A tryptophan on a helix, close to a tyrosine and beside the edge of a strand, marks this site on the target, a bacterial HicB-like antitoxin domain-containing protein.

Target sequence: MADYKYQMIITWSDEDQAFLVDVPDLPGCKADGKTVVDAVKNANIVIDEWIEYAKEDGIAIPKPTKKLYV

Starting minibinder, 91 residues: SNLEDEQAKLHIIKVGPLTVRLRVFVDEDGDFVGYMLIFNKETGKLGAVQATAKTKEALLAALSEVVRSYTDDPEVARKVIEEIKKAIDAL

Here is the predicted structure of the unmutated complex.
Amino acid sequence: MADYKYQMIITWSDEDQAFLVDVPDLPGCKADGKTVVDAVKNANIVIDEWIEYAKEDGIAIPKPTKKLYV
Amino acid sequence: SNLEDEQAKLHIIKVGPLTVRLRVFVDEDGDFVGYMLIFNKETGKLGAVQATAKTKEALLAALSEVVRSYTDDPEVARKVIEEIKKAIDAL
Repeated sequence: MADYKYQMIITWSDEDQAFLVDVPDLPGCKADGKTVVDAVKNANIVIDEWIEYAKEDGIAIPKPTKKLYV
Repeated sequence: SNLEDEQAKLHIIKVGPLTVRLRVFVDEDGDFVGYMLIFNKETGKLGAVQATAKTKEALLAALSEVVRSYTDDPEVARKVIEEIKKAIDAL
């Protein structure tokens, strides 16, 4: 797996009884897990699949957003 | 491990502008898991989601919601969801 530097937003969902992961720089890239570790593991899998498909089909791959604190 | 996600059947569903690559399986806890990549070639919208649910019905509902967010054509959505349902029902 590639070492990606995308931001992940992890939120607990009482409704789903799971941690939800959103990847804001890759729209539509989402995962869940029963623990934070599982959720991140699953998120890395779907990030890799998003990137692999994008490379195969010539889709532009978004660069990770960097935040600057001044 | 020799996990279900590595050996899960890959379903490729193509309806109108949508391509879906789907793997579904039951994990070691007995939960239903889906990995779905979805691409709309008319809009260029690409998604990759993993969802886990306690029931087949809940997994289907979660994946169906994703499909409906990738097309505004209800017939395309219905046909894709029908194929997803077949894959889940086979588990």

Every structure and outcome here is computed, with prediction taking the place of any assay.

Binder strand 4 pairs with the target backbone from G28 to D32, while side chains from strands 2 to 4 cover the target helix bearing W50 and Y53. Each round makes one or more replacements in the binder, starting from the parent, the best design so far.

Round 1 combines D29Y, A48Y and A51R. Loop residue D29 forms a salt bridge with target K34; on strand 4, A48 lies against target V46 and W50, and A51 grazes target D32. The variant behaves as a compromised binder in the prediction. Y48 keeps the backbone pairing and R51 pairs with target D16 and D32, but the bridges to target K34 and E56 vanish, perhaps outweighing the gains.

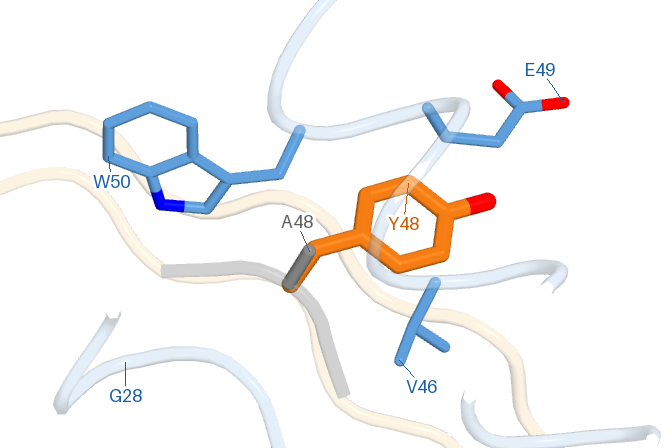
A48Y beside target G28, V46, E49 and W50, with the old side chain gray, the new one orange and target residues blue. Each close-up shows one of several predicted models, with close polar atoms joined by dashes; the text counts only contacts that most of the models share.

Round 2 makes L46Y, Q50N and T52H on strand 4. L46 contacts target W50, Y53 and A54, Q50 hydrogen-bonds to target K30, D32 and N42, and T52 makes a backbone hydrogen bond to target D32. Predicted affinity comes out far behind the parent's. No reliable binding arrangement emerges, so contacts cannot apportion the blame.

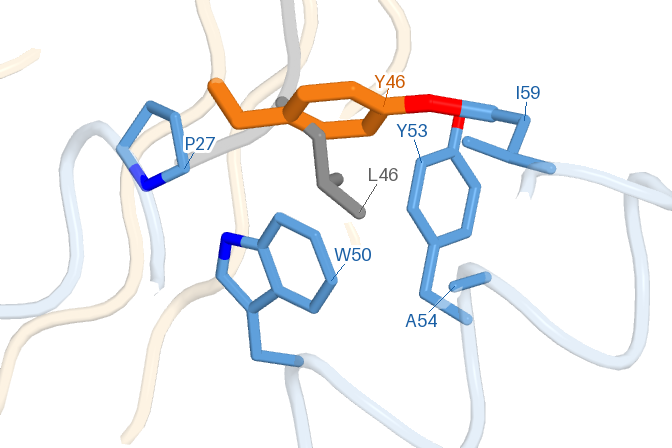
L46Y with target P27, W50, Y53, A54 and I59.

Round 3 tries L37H on strand 3, where leucine rests against target E49 and Y53. Relative to the parent, the modelled interaction is much weaker. Histidine keeps only target Y53, and binder F39 and L46 lose their hold on that ring. A polar side chain probably unsettles this hydrophobic cluster.

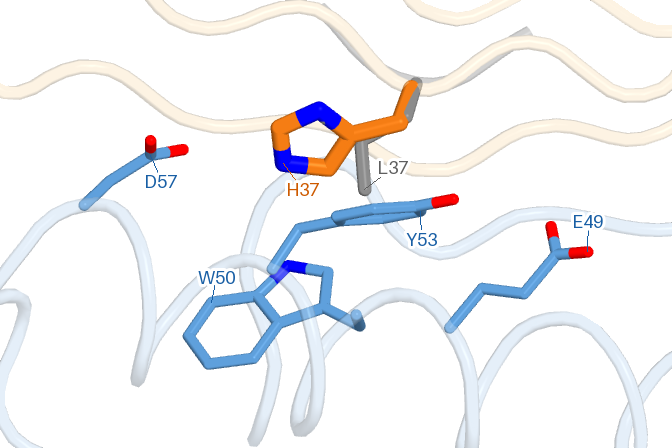
L37H with target E49, W50, Y53 and D57.

Round 4 brings T19M, L37N and Q50Y. T19, on strand 2, brushes target Y53, L37 covers target E49 and Y53, and the Q50 amide bonds to target D32 and N42. The prediction places the variant far below the parent. M19 gains contact with target Y53, but N37 loses target E49, and Y50 pairs through its backbone without the amide's bonds. Either loss could contribute.

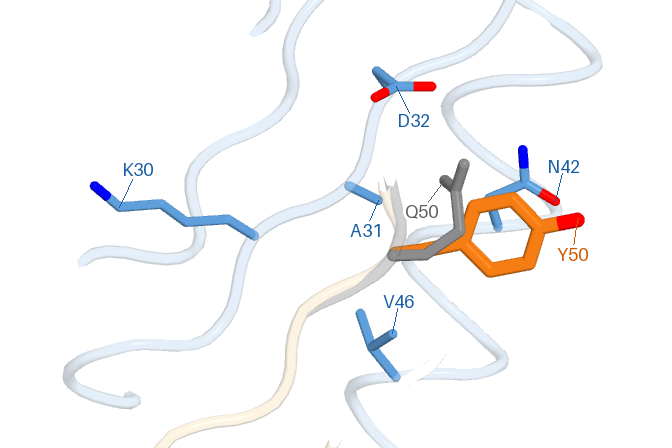
Q50Y with target K30, A31, D32, N42 and V46.

Round 5 tests V49E on strand 4, where valine skims target G28, K30 and V46. The variant is predicted to perform on par with the parent, which is retained. The glutamate leans on target K30 without forming a salt bridge, apparently adding little.

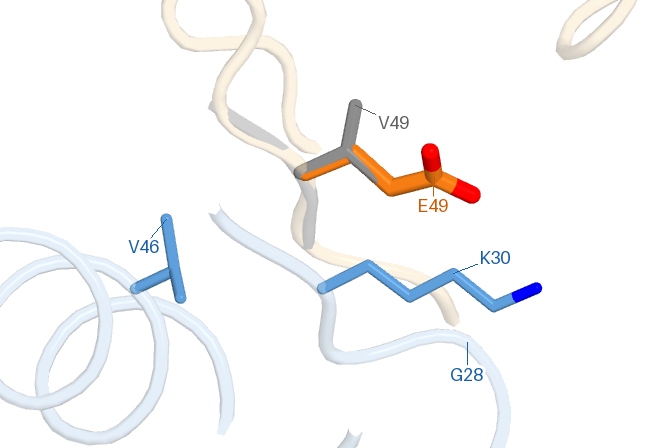
V49E with target G28, K30 and V46.

Round 6 makes Q50V alone, replacing the amide that bonds to target D32 and N42. The modelled variant behaves as a severely compromised binder. Valine keeps the backbone pairing with target K30 and touches target A31, N42 and V46. Nonpolar contact seems a poor substitute for glutamine's side-chain hydrogen bonds.

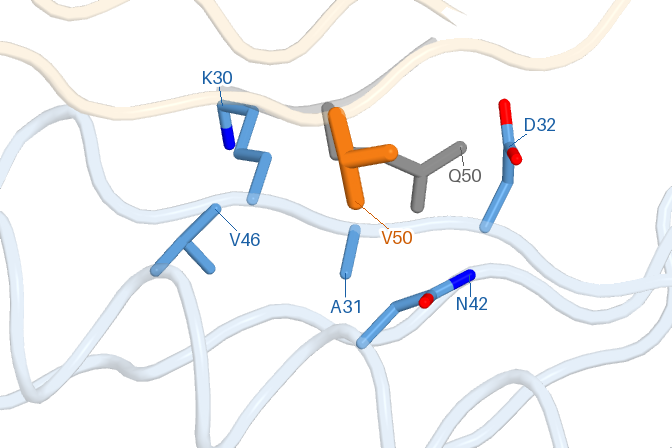
Q50V with target K30, A31, D32, N42 and V46.

Round 7 tries L37W, again at the leucine over target E49 and Y53. Computed affinity comes out far behind the parent's. Tryptophan reaches target Y53, D57 and I59 but leaves E49, and binder L46 loses its backbone bond to target W50. Taken with histidine and asparagine, this suggests that leucine's size and shape matter along with its hydrophobicity.

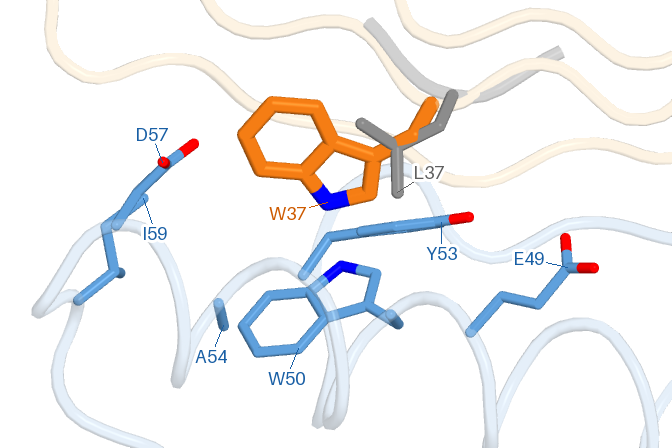
L37W with target E49, W50, Y53, A54, D57 and I59.

Round 8 combines D27P, D29E and Y70A. D27, on strand 2, has no lasting target contact, D29 pairs with target K34, and Y70, on helix 2, grazes target P27 and G28. The predicted interaction is neither stronger nor weaker, and the parent stays. None of the new residues holds the target, and binder Y35 loses its bond to target N42, so these contacts appear dispensable.

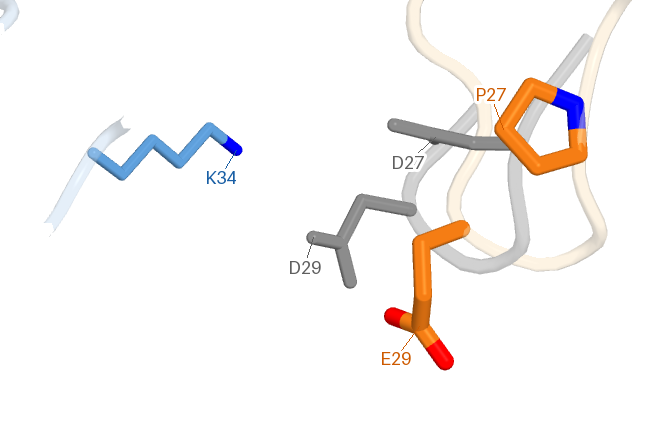
D29E and D27P with target K34.

Round 9 pairs Y35F with L46W. Y35, on strand 3, bonds to target N42 and covers I45 and V46, while L46 nestles against target W50, Y53 and A54. The calculation places the variant far below the parent. It yields no dependable complex; crowding at binder position 46 is plausible, as in round 2, though neither round isolates it.

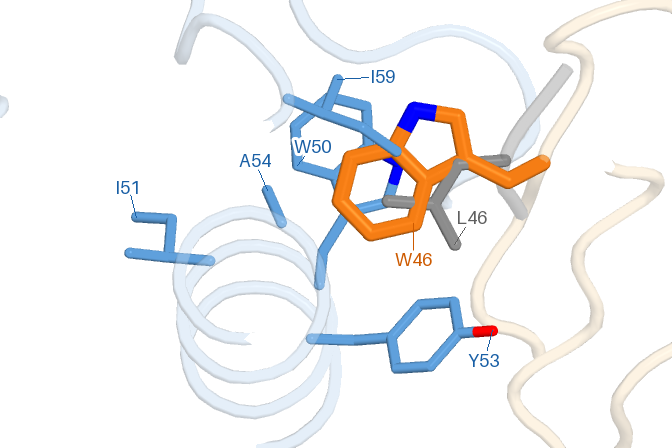
L46W with target W50, I51, Y53, A54 and I59.

Round 10 makes K14E and T19M. K14, on strand 1, has no stable target contact, and T19 only brushes target Y53. The variant is predicted to perform better than the parent, and both replacements are carried forward. M19 settles against target Y53, while E14 stays out of contact. Fuller cover of the ring is a likely reason, although the charge change may also contribute.

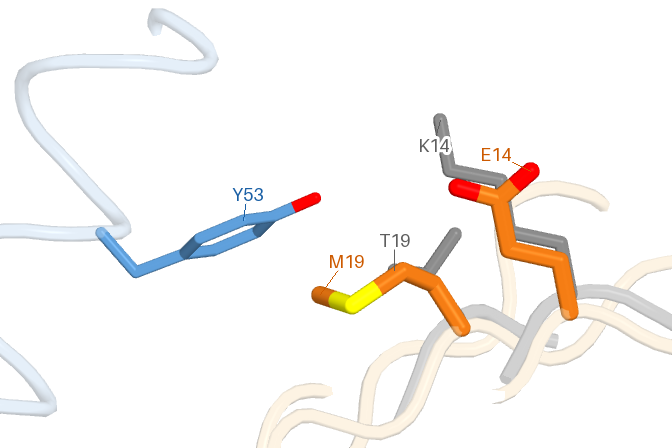
T19M and K14E with target Y53.

Round 11 tries D5Y on helix 1, where aspartate makes no persistent target contact. The variant behaves as an improved binder in the prediction and becomes the parent. Y5 lies against target I45 and E49 and hydrogen-bonds to the latter, which also gains a salt bridge from binder R23. Tyrosine probably helps by extending the interface while removing a negative charge near an acidic surface.

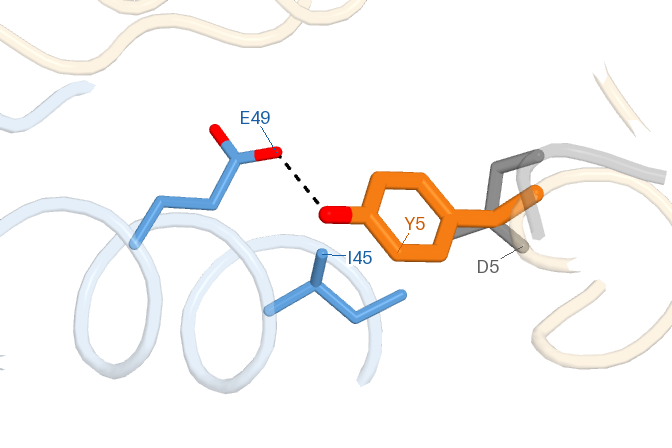
D5Y with target I45 and E49.

Round 12 tests M36W on strand 3, where methionine scarcely reaches target E49. Predicted affinity comes out behind the parent's. Tryptophan makes the same marginal contact, so the interface does not explain the drop.

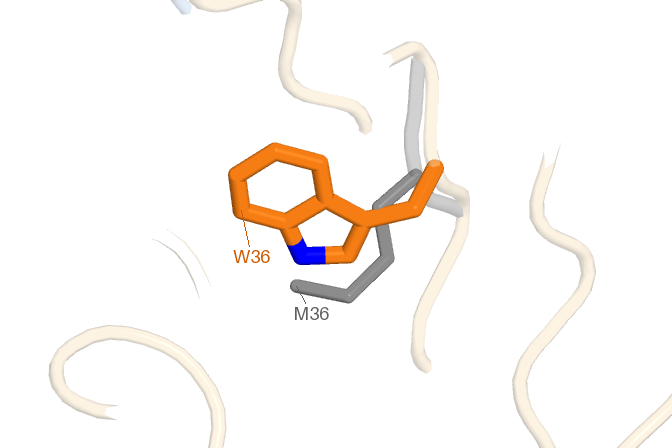
M36W, with no target residue close enough to be drawn.

Round 13 combines Y35F, A51R and A53R. Y35 contacts target N42, I45 and V46, A51 grazes target D32, and A53, on strand 4, has no steady partner. The modelled interaction is stronger than the parent's, and all three replacements are kept. F35 covers the same patch without a hydroxyl, R51 stays peripheral, and R53 forms a salt bridge with target D32. That bridge may drive the gain despite some lost contact between D32 and binder Q50 and T52, but no variant isolates it.

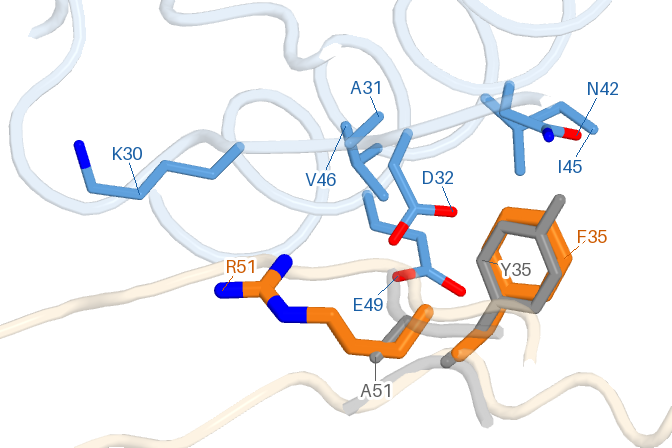
Y35F and A51R with target K30, A31, D32, N42, I45, V46 and E49.

Round 14 makes M19Y, at the methionine resting on target Y53. The prediction places it level with the parent, so methionine stays. Tyrosine meets the same ring, suggesting that either side chain gives adequate cover.

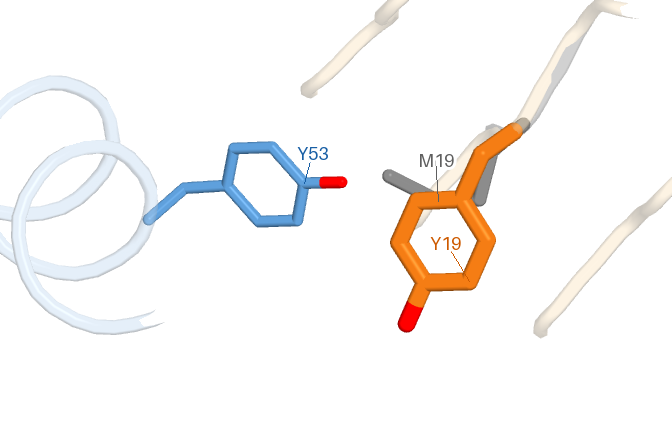
M19Y with target Y53.

Round 15 brings N2L, F35R and T52E. N2, on helix 1, touches target I45, F35 covers target N42, I45 and V46, and T52 bonds through its backbone to target D32. The variant is expected to perform worse than the parent. R35 and E52 gain salt bridges to target E49 and K34 respectively, but L2 loses contact and binder Q50 loses a bond to target D32. E52 also sits near that aspartate, so repulsion may add to the cost.

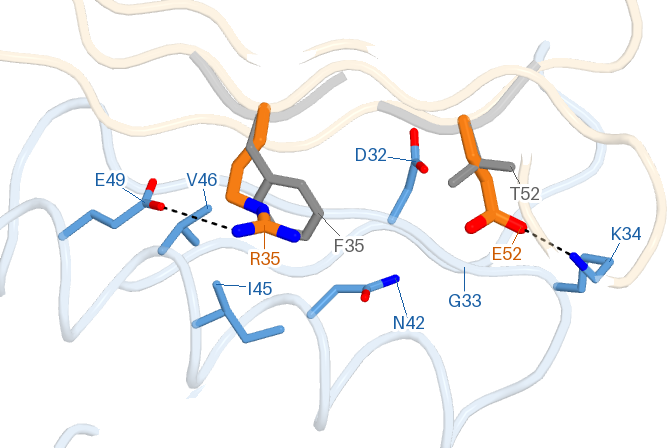
F35R and T52E with target D32, G33, K34, N42, I45, V46 and E49.

Round 16 tries L46I, where leucine now contacts target W50 and Y53. Predicted affinity comes out even with the parent's, and leucine stays. Isoleucine keeps target W50 and trades Y53 for I59, while binder L37 loses target E49. An aliphatic side chain of the same size seems tolerated.

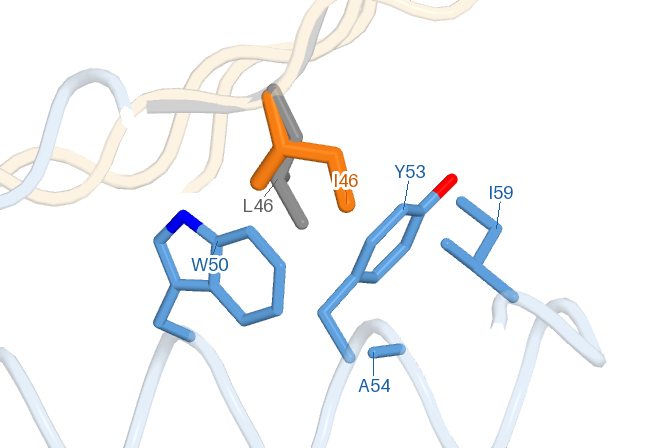
L46I with target W50, Y53, A54 and I59.

The best design is the round 13 variant, carrying D5Y, K14E, T19M, Y35F, A51R and A53R, and it is predicted to bind far better than the start.

Final sequence: SNLEYEQAKLHIIEVGPLMVRLRVFVDEDGDFVGFMLIFNKETGKLGAVQRTRKTKEALLAALSEVVRSYTDDPEVARKVIEEIKKAIDAL

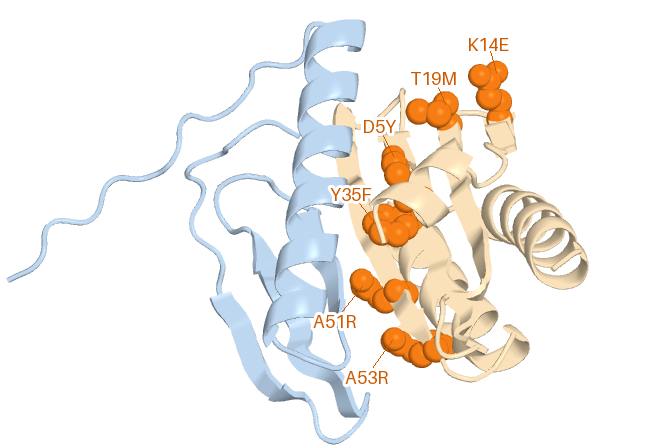
The final complex, with the target pale blue, the binder pale orange and side chains that differ from the start as orange spheres.

The predictions favor a binder that pairs with the target's strand edge through the backbone of A48, Q50 and T52, with glutamine at position 50 to hydrogen-bond to target D32 and N42. Around target W50 and Y53, they favor a fitted hydrophobic cluster: leucine at binder position 37, leucine or isoleucine at 46, and methionine or tyrosine at 19, alongside F39. Binder Y5 and an aromatic ring at 35 cover the patch around target I45. At the rim, the best design offers R21, R23 and R53 to target E56, E49 and D32 respectively, though extra salt bridges do not guarantee a predicted gain.

The predictions disfavor polar or oversized side chains at binder position 37, loss of the glutamine at 50, and tryptophan at 36. Large aromatics at 46 or 48, arginine at 35 and an acid at 52 are also suspect, but that evidence comes only from combined replacements.